The target is a HicA family protein, the toxin of a bacterial toxin-antitoxin addiction module. The site addressed here spans two helical patches, a short stretch of strand and the adjoining loops.

Target sequence: MGKLRVLSGREICQILEQHGFVQVRQRGSHIIMQQQTEDSTITVPVPDCEEVRIGTLRSIIRQSGLPRILFEVN

The starting binder, an antibody Fv: VH: QVQLVQSGAEVKKPGASVKVSCKAFGYINASHPSHWVRQAPGQGLEWVGWIFFFGGTTNYAQKFQGRVTMTRDTSISTAYMELSRLRSDDTAVYYCARTNRGLPALEIWGQGTMVTVSS VL: DIQMTQSPSSVSASVGDRVTIACRASESVSNLLNWYQQRPGKAPQLLIYAASILQSGVPSRFSGSGSGTDFTLTINSLQPEDFATYYCQQSFRLPYTFGGGTKLEIK

Predicted structure:
Amino acid sequence: MGKLRVLSGREICQILEQHGFVQVRQRGSHIIMQQQTEDSTITVPVPDCEEVRIGTLRSIIRQSGLPRILFEVN
Amino acid sequence: QVQLVQSGAEVKKPGASVKVSCKAFGYINASHPSHWVRQAPGQGLEWVGWIFFFGGTTNYAQKFQGRVTMTRDTSISTAYMELSRLRSDDTAVYYCARTNRGLPALEIWGQGTMVTVSS
Amino acid sequence: DIQMTQSPSSVSASVGDRVTIACRASESVSNLLNWYQQRPGKAPQLLIYAASILQSGVPSRFSGSGSGTDFTLTINSLQPEDFATYYCQQSFRLPYTFGGGTKLEIK
Repeated sequence: MGKLRVLSGREICQILEQHGFVQVRQRGSHIIMQQQTEDSTITVPVPDCEEVRIGTLRSIIRQSGLPRILFEVN
Repeated sequence: QVQLVQSGAEVKKPGASVKVSCKAFGYINASHPSHWVRQAPGQGLEWVGWIFFFGGTTNYAQKFQGRVTMTRDTSISTAYMELSRLRSDDTAVYYCARTNRGLPALEIWGQGTMVTVSS
Repeated sequence: DIQMTQSPSSVSASVGDRVTIACRASESVSNLLNWYQQRPGKAPQLLIYAASILQSGVPSRFSGSGSGTDFTLTINSLQPEDFATYYCQQSFRLPYTFGGGTKLEIK
């Protein structure tokens, strides 16, 4: 596995948007991102901060269903 | 197993529009986008844009903004690309393609649709 | 936009030869680099994704390497059916962009 990038919440949202997610609201300190699927909606809350902790980024990747490589260095 | 079948060749005059269809057969993960890529005769490949089947979210290369519209009909597993105000340099084969499961790689390609724009 | 530069633009080689094709990105694309083969009159076919992972059904004589900005496609023991044009493509940032292609001709 490659090393995860140091990313802001806004940068994470840009990656998600490139893969079909849209911002649907901001709820406090979190930007709420959603993607429609056949049967449901995938919802991913992203902290709106300058540096998202690596553990939180791993959770965002898992919730999004997107491949980890999109968030890796190199 | 999975197959993308595109509509037939089109001949158009400058200023007209063309709408190309791409119907999917077999199992596909509909949460992955449908891409459109074109190739002018004797030239390389050029990405036009994508559309997500559910939600209908699109992204177009800047070169095509304002002239391309991508739509889909989920009931028949079909994506569409419409290109308006056609010019002779829009003459190309237009491919639809689907991404690989989990990675943004164009694994499955349609056979291509030749669009010829001539006076 | 991220510019992709392929070299050489064409290469002529014999059956059994080892051929290497280079692809350079104008900025880092991480490992999000794909390779396609296009035979004359056919749609492109995915060969390699994520820089080095072979697509299912692709012969093991094909391999990819690199990361960041510099990538290579290698064909070991060239076969007659490998006559085609090869394209690299970055999928790191929209718009996706392709290299200009490398036409491989068999002597």

Numbering runs sequentially along each chain, and binder residues are labelled heavy or light. All structures and binding effects described here are computed, not measured.

In the starting model, heavy Trp50 and light Leu94 rest on target Gln18, heavy Phe52 covers target His19 and Gly20, and heavy Phe54 lies along target Gln36 to Glu38. Heavy Leu103 meets target Pro67, heavy Pro104 bridges target His19 and Leu70, and light Asn31 and Leu32 gather around target Ile69.

## Variant 1: heavy S31E, F52N and G55N

Heavy Phe52 sits against target His19 and Gly20, while heavy Ser31 and Gly55 graze target Gln35 and Gln36, respectively. The substitutions are predicted to weaken binding greatly, and the starting Fv remains the working design. No reliable pose emerges. Losing the aromatic ring is a plausible cause, but the three effects cannot be separated.

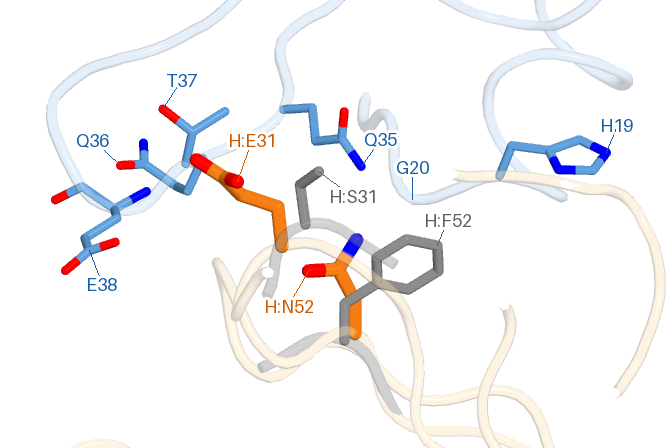
Heavy F52N and S31E are overlaid on the earlier pose near target His19, Gly20 and Gln35 to Glu38, with old side chains gray, new ones orange and target residues blue. Throughout, dashed lines are the polar contacts of just the one model drawn; some don't hold up in repeat predictions, and the text doesn't count them.

## Variant 2: heavy F54A

Heavy Phe54 lies across target Gln36, Thr37 and Glu38. With F54A installed, the Fv is expected to be an inferior binder, so phenylalanine stays. The new contacts are uncertain, but a methyl group probably cannot cover the surface that the ring does.

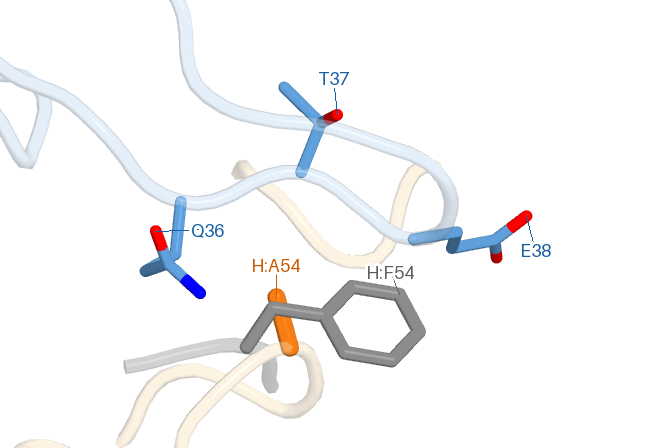
Heavy F54A is shown beside target Gln36, Thr37 and Glu38.

## Variant 3: heavy S31T

Heavy Ser31 only brushes target Gln35. Predicted binding after S31T is on par with that of the working design, which keeps serine. Threonine makes the same glancing contact, suggesting that its extra methyl finds little to do.

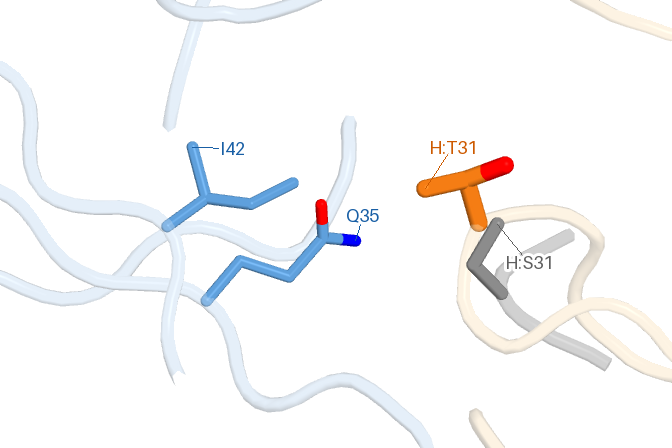
Heavy S31T appears with target Gln35 and Ile42.

## Variant 4: heavy T57Q

Heavy Thr57, in CDR-H2, scarcely reaches target Gly20 and Val22. T57Q greatly strengthens computed binding and enters the working design.

Glutamine hydrogen-bonds to the backbone of target Gly20 and rests against target Val22, so its greater length likely brings a polar group within bonding range. Elsewhere, heavy Ala30 gains contact with target Thr37, and heavy Ser31 meets target His19 and hydrogen-bonds to target Gln35. Light Leu94 loses its packing against target Gln18.

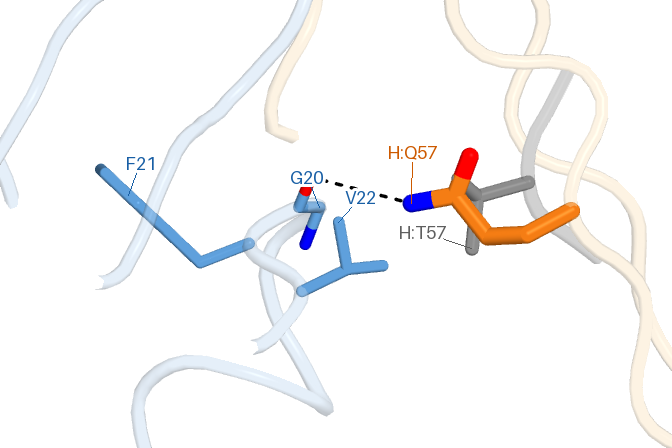
Heavy T57Q is shown with target Gly20, Phe21 and Val22.

## Variant 5: heavy F52Y and G102E, light S30T

Heavy Phe52 now covers target Gln18 to Gly20, the backbone of heavy Gly102 hydrogen-bonds to target His19, and light Ser30 skims target Asn74. With these substitutions, the Fv is predicted to be a superior binder, and all three are carried forward.

Heavy Tyr52 keeps a ring against target His19 and Gly20 and adds hydrogen bonds to both backbones. Heavy Glu102 meets target Pro67, and light Thr30 meets target Val73. Light Asn31 and Leu32 settle onto the target helix around Ile69, while heavy Ala30 and Ser31 give up their recent gains. The tyrosine hydroxyl is an attractive explanation, though it is not tested alone.

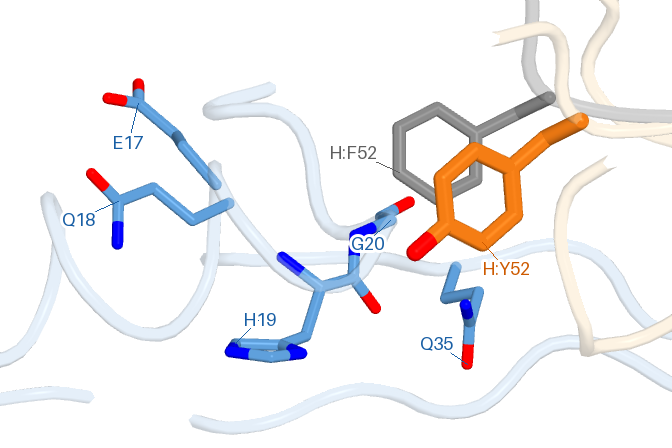
Heavy F52Y appears with target Glu17 to Gly20 and Gln35.

## Variant 6: light N31F and A50K

Light Asn31 leans on target Ile69, which light Ala50 just grazes. Modelled binding after the pair is far worse than that of the working design, and both are dropped. The complex cannot be placed with confidence. Two larger side chains may crowd target Ile69, or the lysine charge may suit this nonpolar spot poorly.

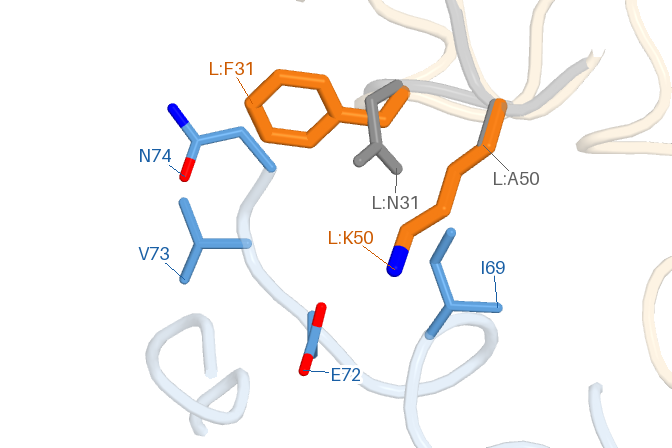
Light N31F and A50K are overlaid on the earlier pose near target Ile69 and Glu72 to Asn74.

## Variant 7: heavy P104F, light T30E

Heavy Pro104 nestles against target His19 and Leu70, and light Thr30 against target Val73. The substitutions sharply weaken predicted binding and are discarded. With no dependable pose, the cause is open: phenylalanine may be too large for the proline's space, or glutamate may be unwelcome near target Glu72.

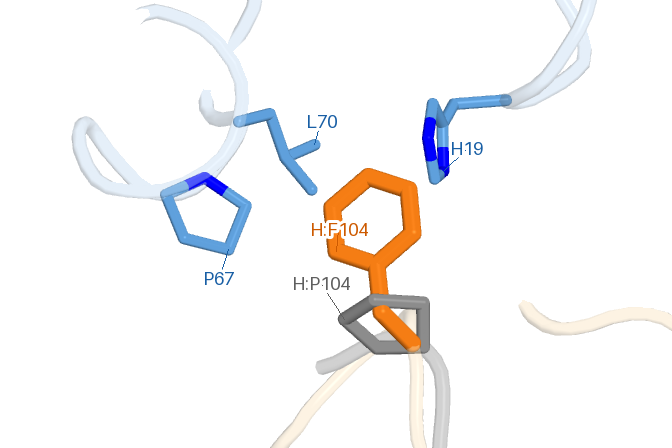
Heavy P104F is overlaid on the earlier pose beside target His19, Pro67 and Leu70.

## Variant 8: heavy F54E, light N31L

Heavy Phe54 spans target Gln36 to Glu38, and light Asn31 contacts target Ile69. With both replaced, the Fv is expected to be a much poorer binder, so the working design stands. The pose is uncertain. Trading a ring for a negative charge beside target Glu38 could be costly, but this pair alone cannot assign blame.

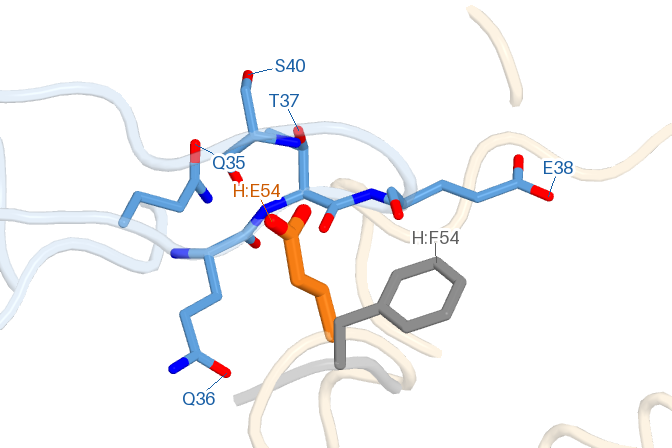
Heavy F54E is overlaid on the earlier pose near target Gln35 to Glu38 and Ser40.

## Variant 9: heavy Q57S and L103W, light T30Y

Heavy Gln57 bonds to the backbone of target Gly20, heavy Leu103 lies against target Pro67 and Ile69, and light Thr30 touches target Val73. Computed binding afterward falls far below that of the working design, and none is kept. No trustworthy pose results. Serine is probably too short for the hydrogen bond, and either new ring may overfill its space.

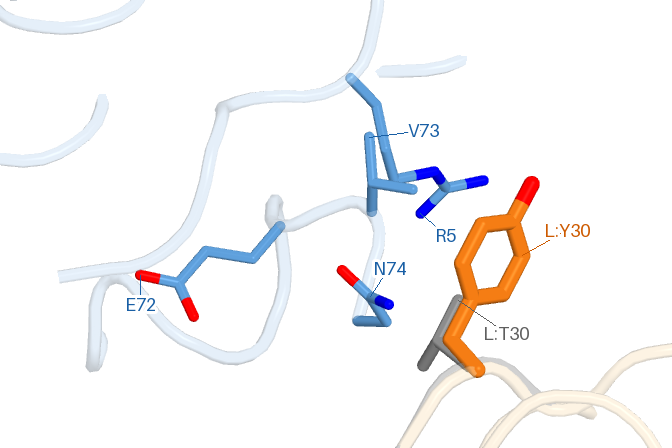
Light T30Y is overlaid on the earlier pose near target Arg5 and Glu72 to Asn74.

## Variant 10: light T30V

Light Thr30, in CDR-L1, rests on target Val73. T30V is predicted to weaken binding greatly, so threonine stays.

Valine contacts target Ile69 and Asn74 instead. Heavy Glu102 leaves target Pro67, and the backbone of light Phe92 loses a hydrogen bond to target Gln18. Because valine and threonine are nearly the same size, the hydroxyl may help seat the wider interface, although it shows no hydrogen bond to the target.

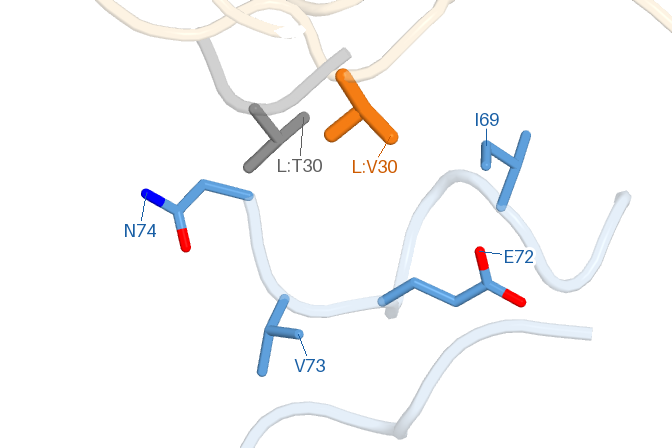
Light T30V is shown with target Ile69 and Glu72 to Asn74.

## Variant 11: heavy E102V, light T30F

Heavy Glu102 adjoins target Pro67, and light Thr30 adjoins target Val73. With these substitutions, the Fv is modelled as a far inferior binder, and neither is retained.

Heavy Val102 still meets target Pro67, but light Phe30 turns to target Arg5, and the backbone of light Leu94 loses a hydrogen bond to target Gln18. As with light T30V, removing the threonine accompanies a lost bond to target Gln18, which makes it the likelier cause.

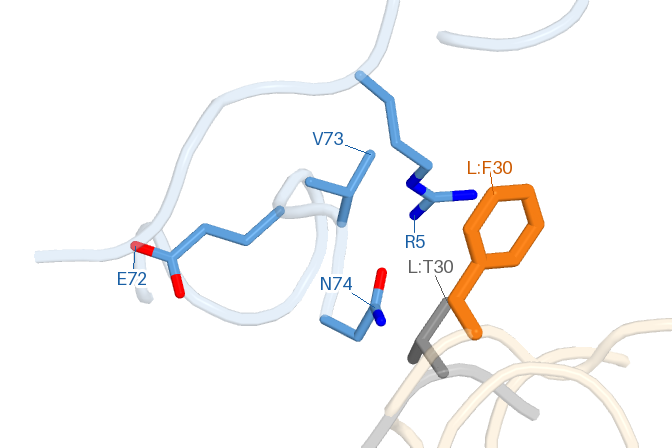
Light T30F appears with target Arg5 and Glu72 to Asn74.

## Variant 12: light N31L

Light Asn31 sits against target Ile69. Predicted binding after N31L is better than that of the working design, which adopts it.

Leucine keeps target Ile69 and also reaches target Asn74. A nonpolar side chain plausibly suits isoleucine better than an amide does. This result also points to heavy F54E as the problem in variant 8.

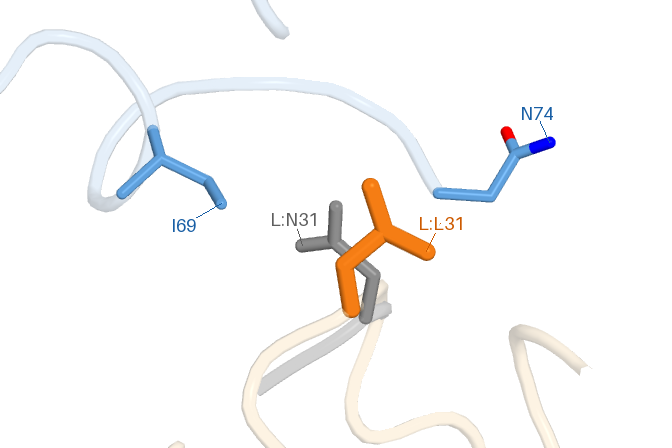
Light N31L is shown beside target Ile69 and Asn74.

## Variant 13: heavy S31E and F54V

Heavy Ser31 lightly brushes target Gln35, Thr37 and Glu38, while heavy Phe54 covers target Gln36 to Glu38. The pair weakens computed binding and is set aside.

Heavy Glu31 contacts target Thr37 and hydrogen-bonds to the backbone of target Glu38, and light Ser67 gains target Asn74. Heavy Val54, however, reaches only target Gln36 and Thr37. The lost ring coverage may outweigh the added contacts.

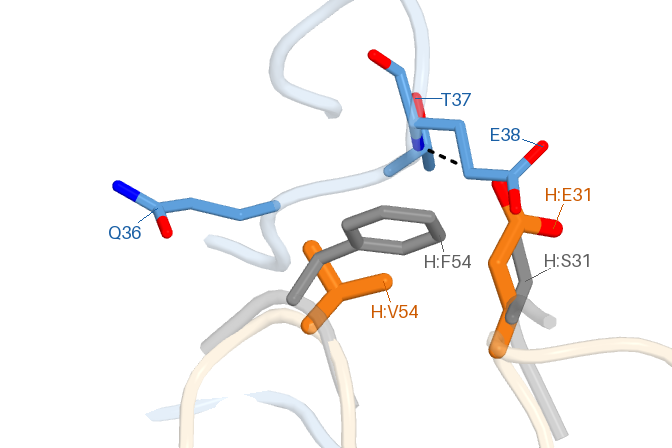
Heavy F54V and S31E appear with target Gln36, Thr37 and Glu38.

## Variant 14: heavy A30L and P104V

Heavy Ala30 has no consistent target contact, and heavy Pro104 now rests on target His19. With both substitutions installed, the Fv is expected to be a superior binder and becomes the working design.

Heavy Leu30 also lacks a steady partner, and heavy Val104 only skims target Ile69 and Leu70. Heavy Gln57 gains packing against target Gly20, but heavy Glu102 loses target Pro67 and light Leu31 loses target Ile69. These contacts do not explain the improvement.

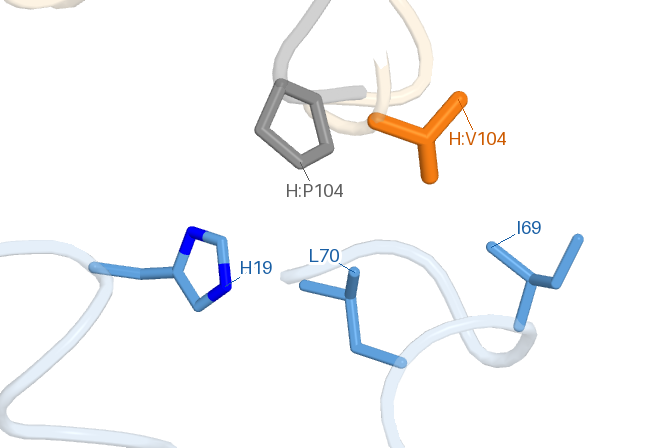
Heavy P104V is shown with target His19, Ile69 and Leu70.

## Variant 15: heavy Y52S, light L32Y

Heavy Tyr52 covers target His19 and Gly20 and bonds to their backbones, while light Leu32 lies on target Ile69 and Leu70. Modelled binding after the pair is far worse than that of the working design, and both are rejected. No reliable complex emerges. Serine presumably lacks tyrosine's reach and surface, and a tyrosine may crowd the nonpolar helix patch.

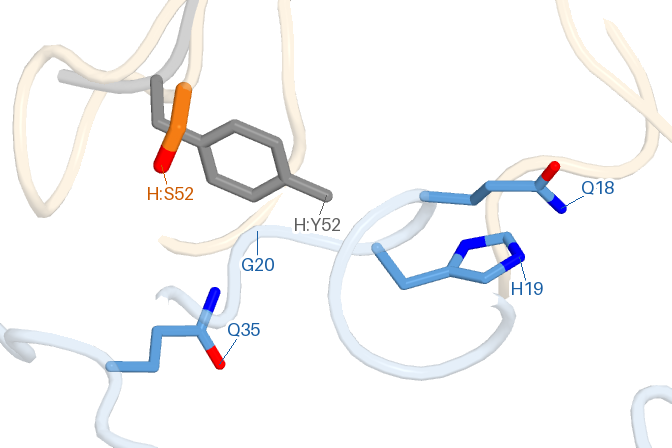
Heavy Y52S is overlaid on the earlier pose near target Gln18 to Gly20 and Gln35.

## Variant 16: heavy F54S, light L31N and L94W

Heavy Phe54 spans target Gln36 to Glu38, light Leu31 contacts target Asn74, and light Leu94 holds target Gln18 through packing and a backbone hydrogen bond. The substitutions greatly weaken predicted binding and are not adopted.

Heavy Ser54 bonds to the backbone of target Gln36 but packs only against target Thr37. Light Asn31 merely grazes target Ile69, while light Trp94 contacts target Gln18 and bonds to its backbone. Heavy Leu30 gains target Glu38, and heavy Gln57 loses packing against target Gly20. Earlier single substitutions suggest that removing heavy Phe54 and light Leu31 both contribute.

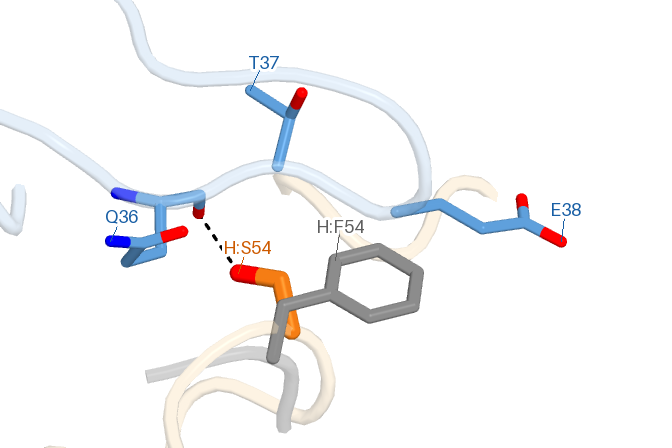
Heavy F54S is shown beside target Gln36, Thr37 and Glu38.

## The resulting design

The best design is variant 14, which is predicted to bind far better than the start and has a confidently modelled interface. It carries heavy A30L, F52Y, T57Q, G102E and P104V, with light S30T and N31L.

Its sequence: VH: QVQLVQSGAEVKKPGASVKVSCKAFGYINLSHPSHWVRQAPGQGLEWVGWIYFFGGQTNYAQKFQGRVTMTRDTSISTAYMELSRLRSDDTAVYYCARTNRELVALEIWGQGTMVTVSS VL: DIQMTQSPSSVSASVGDRVTIACRASESVTLLLNWYQQRPGKAPQLLIYAASILQSGVPSRFSGSGSGTDFTLTINSLQPEDFATYYCQQSFRLPYTFGGGTKLEIK

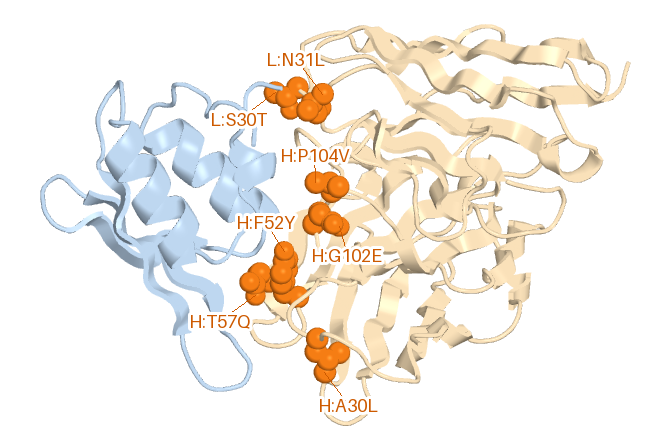
The whole final complex shows the target in pale blue and the binder in pale orange, with side chains that differ from the start as orange spheres.

## What this target wants

The predictions favor a binder that both covers and hydrogen-bonds to target Gln18, His19 and Gly20. Heavy Trp50 and Tyr52 supply rings bearing hydrogen-bond donors, heavy Gln57 supplies a long polar side chain, and light Phe92 and Leu94 add backbone bonds to target Gln18.

Around this core, the models favor phenylalanine at heavy 54 across target Gln36 to Glu38. Medium-sized nonpolar side chains serve the other flank, with heavy Leu103 on target Pro67, light Leu32 on target Ile69 and Leu70, and light Leu31 on target Asn74. Light 30 appears to need a small residue with a hydroxyl.

The clearest things to avoid are shrinking heavy 54 and making light 30 nonpolar. Removing the ring at heavy 52, or introducing aromatics at heavy 103 or 104 or light 30 to 32, also accompanies much weaker predicted binding, although those warnings rest only on combined substitutions.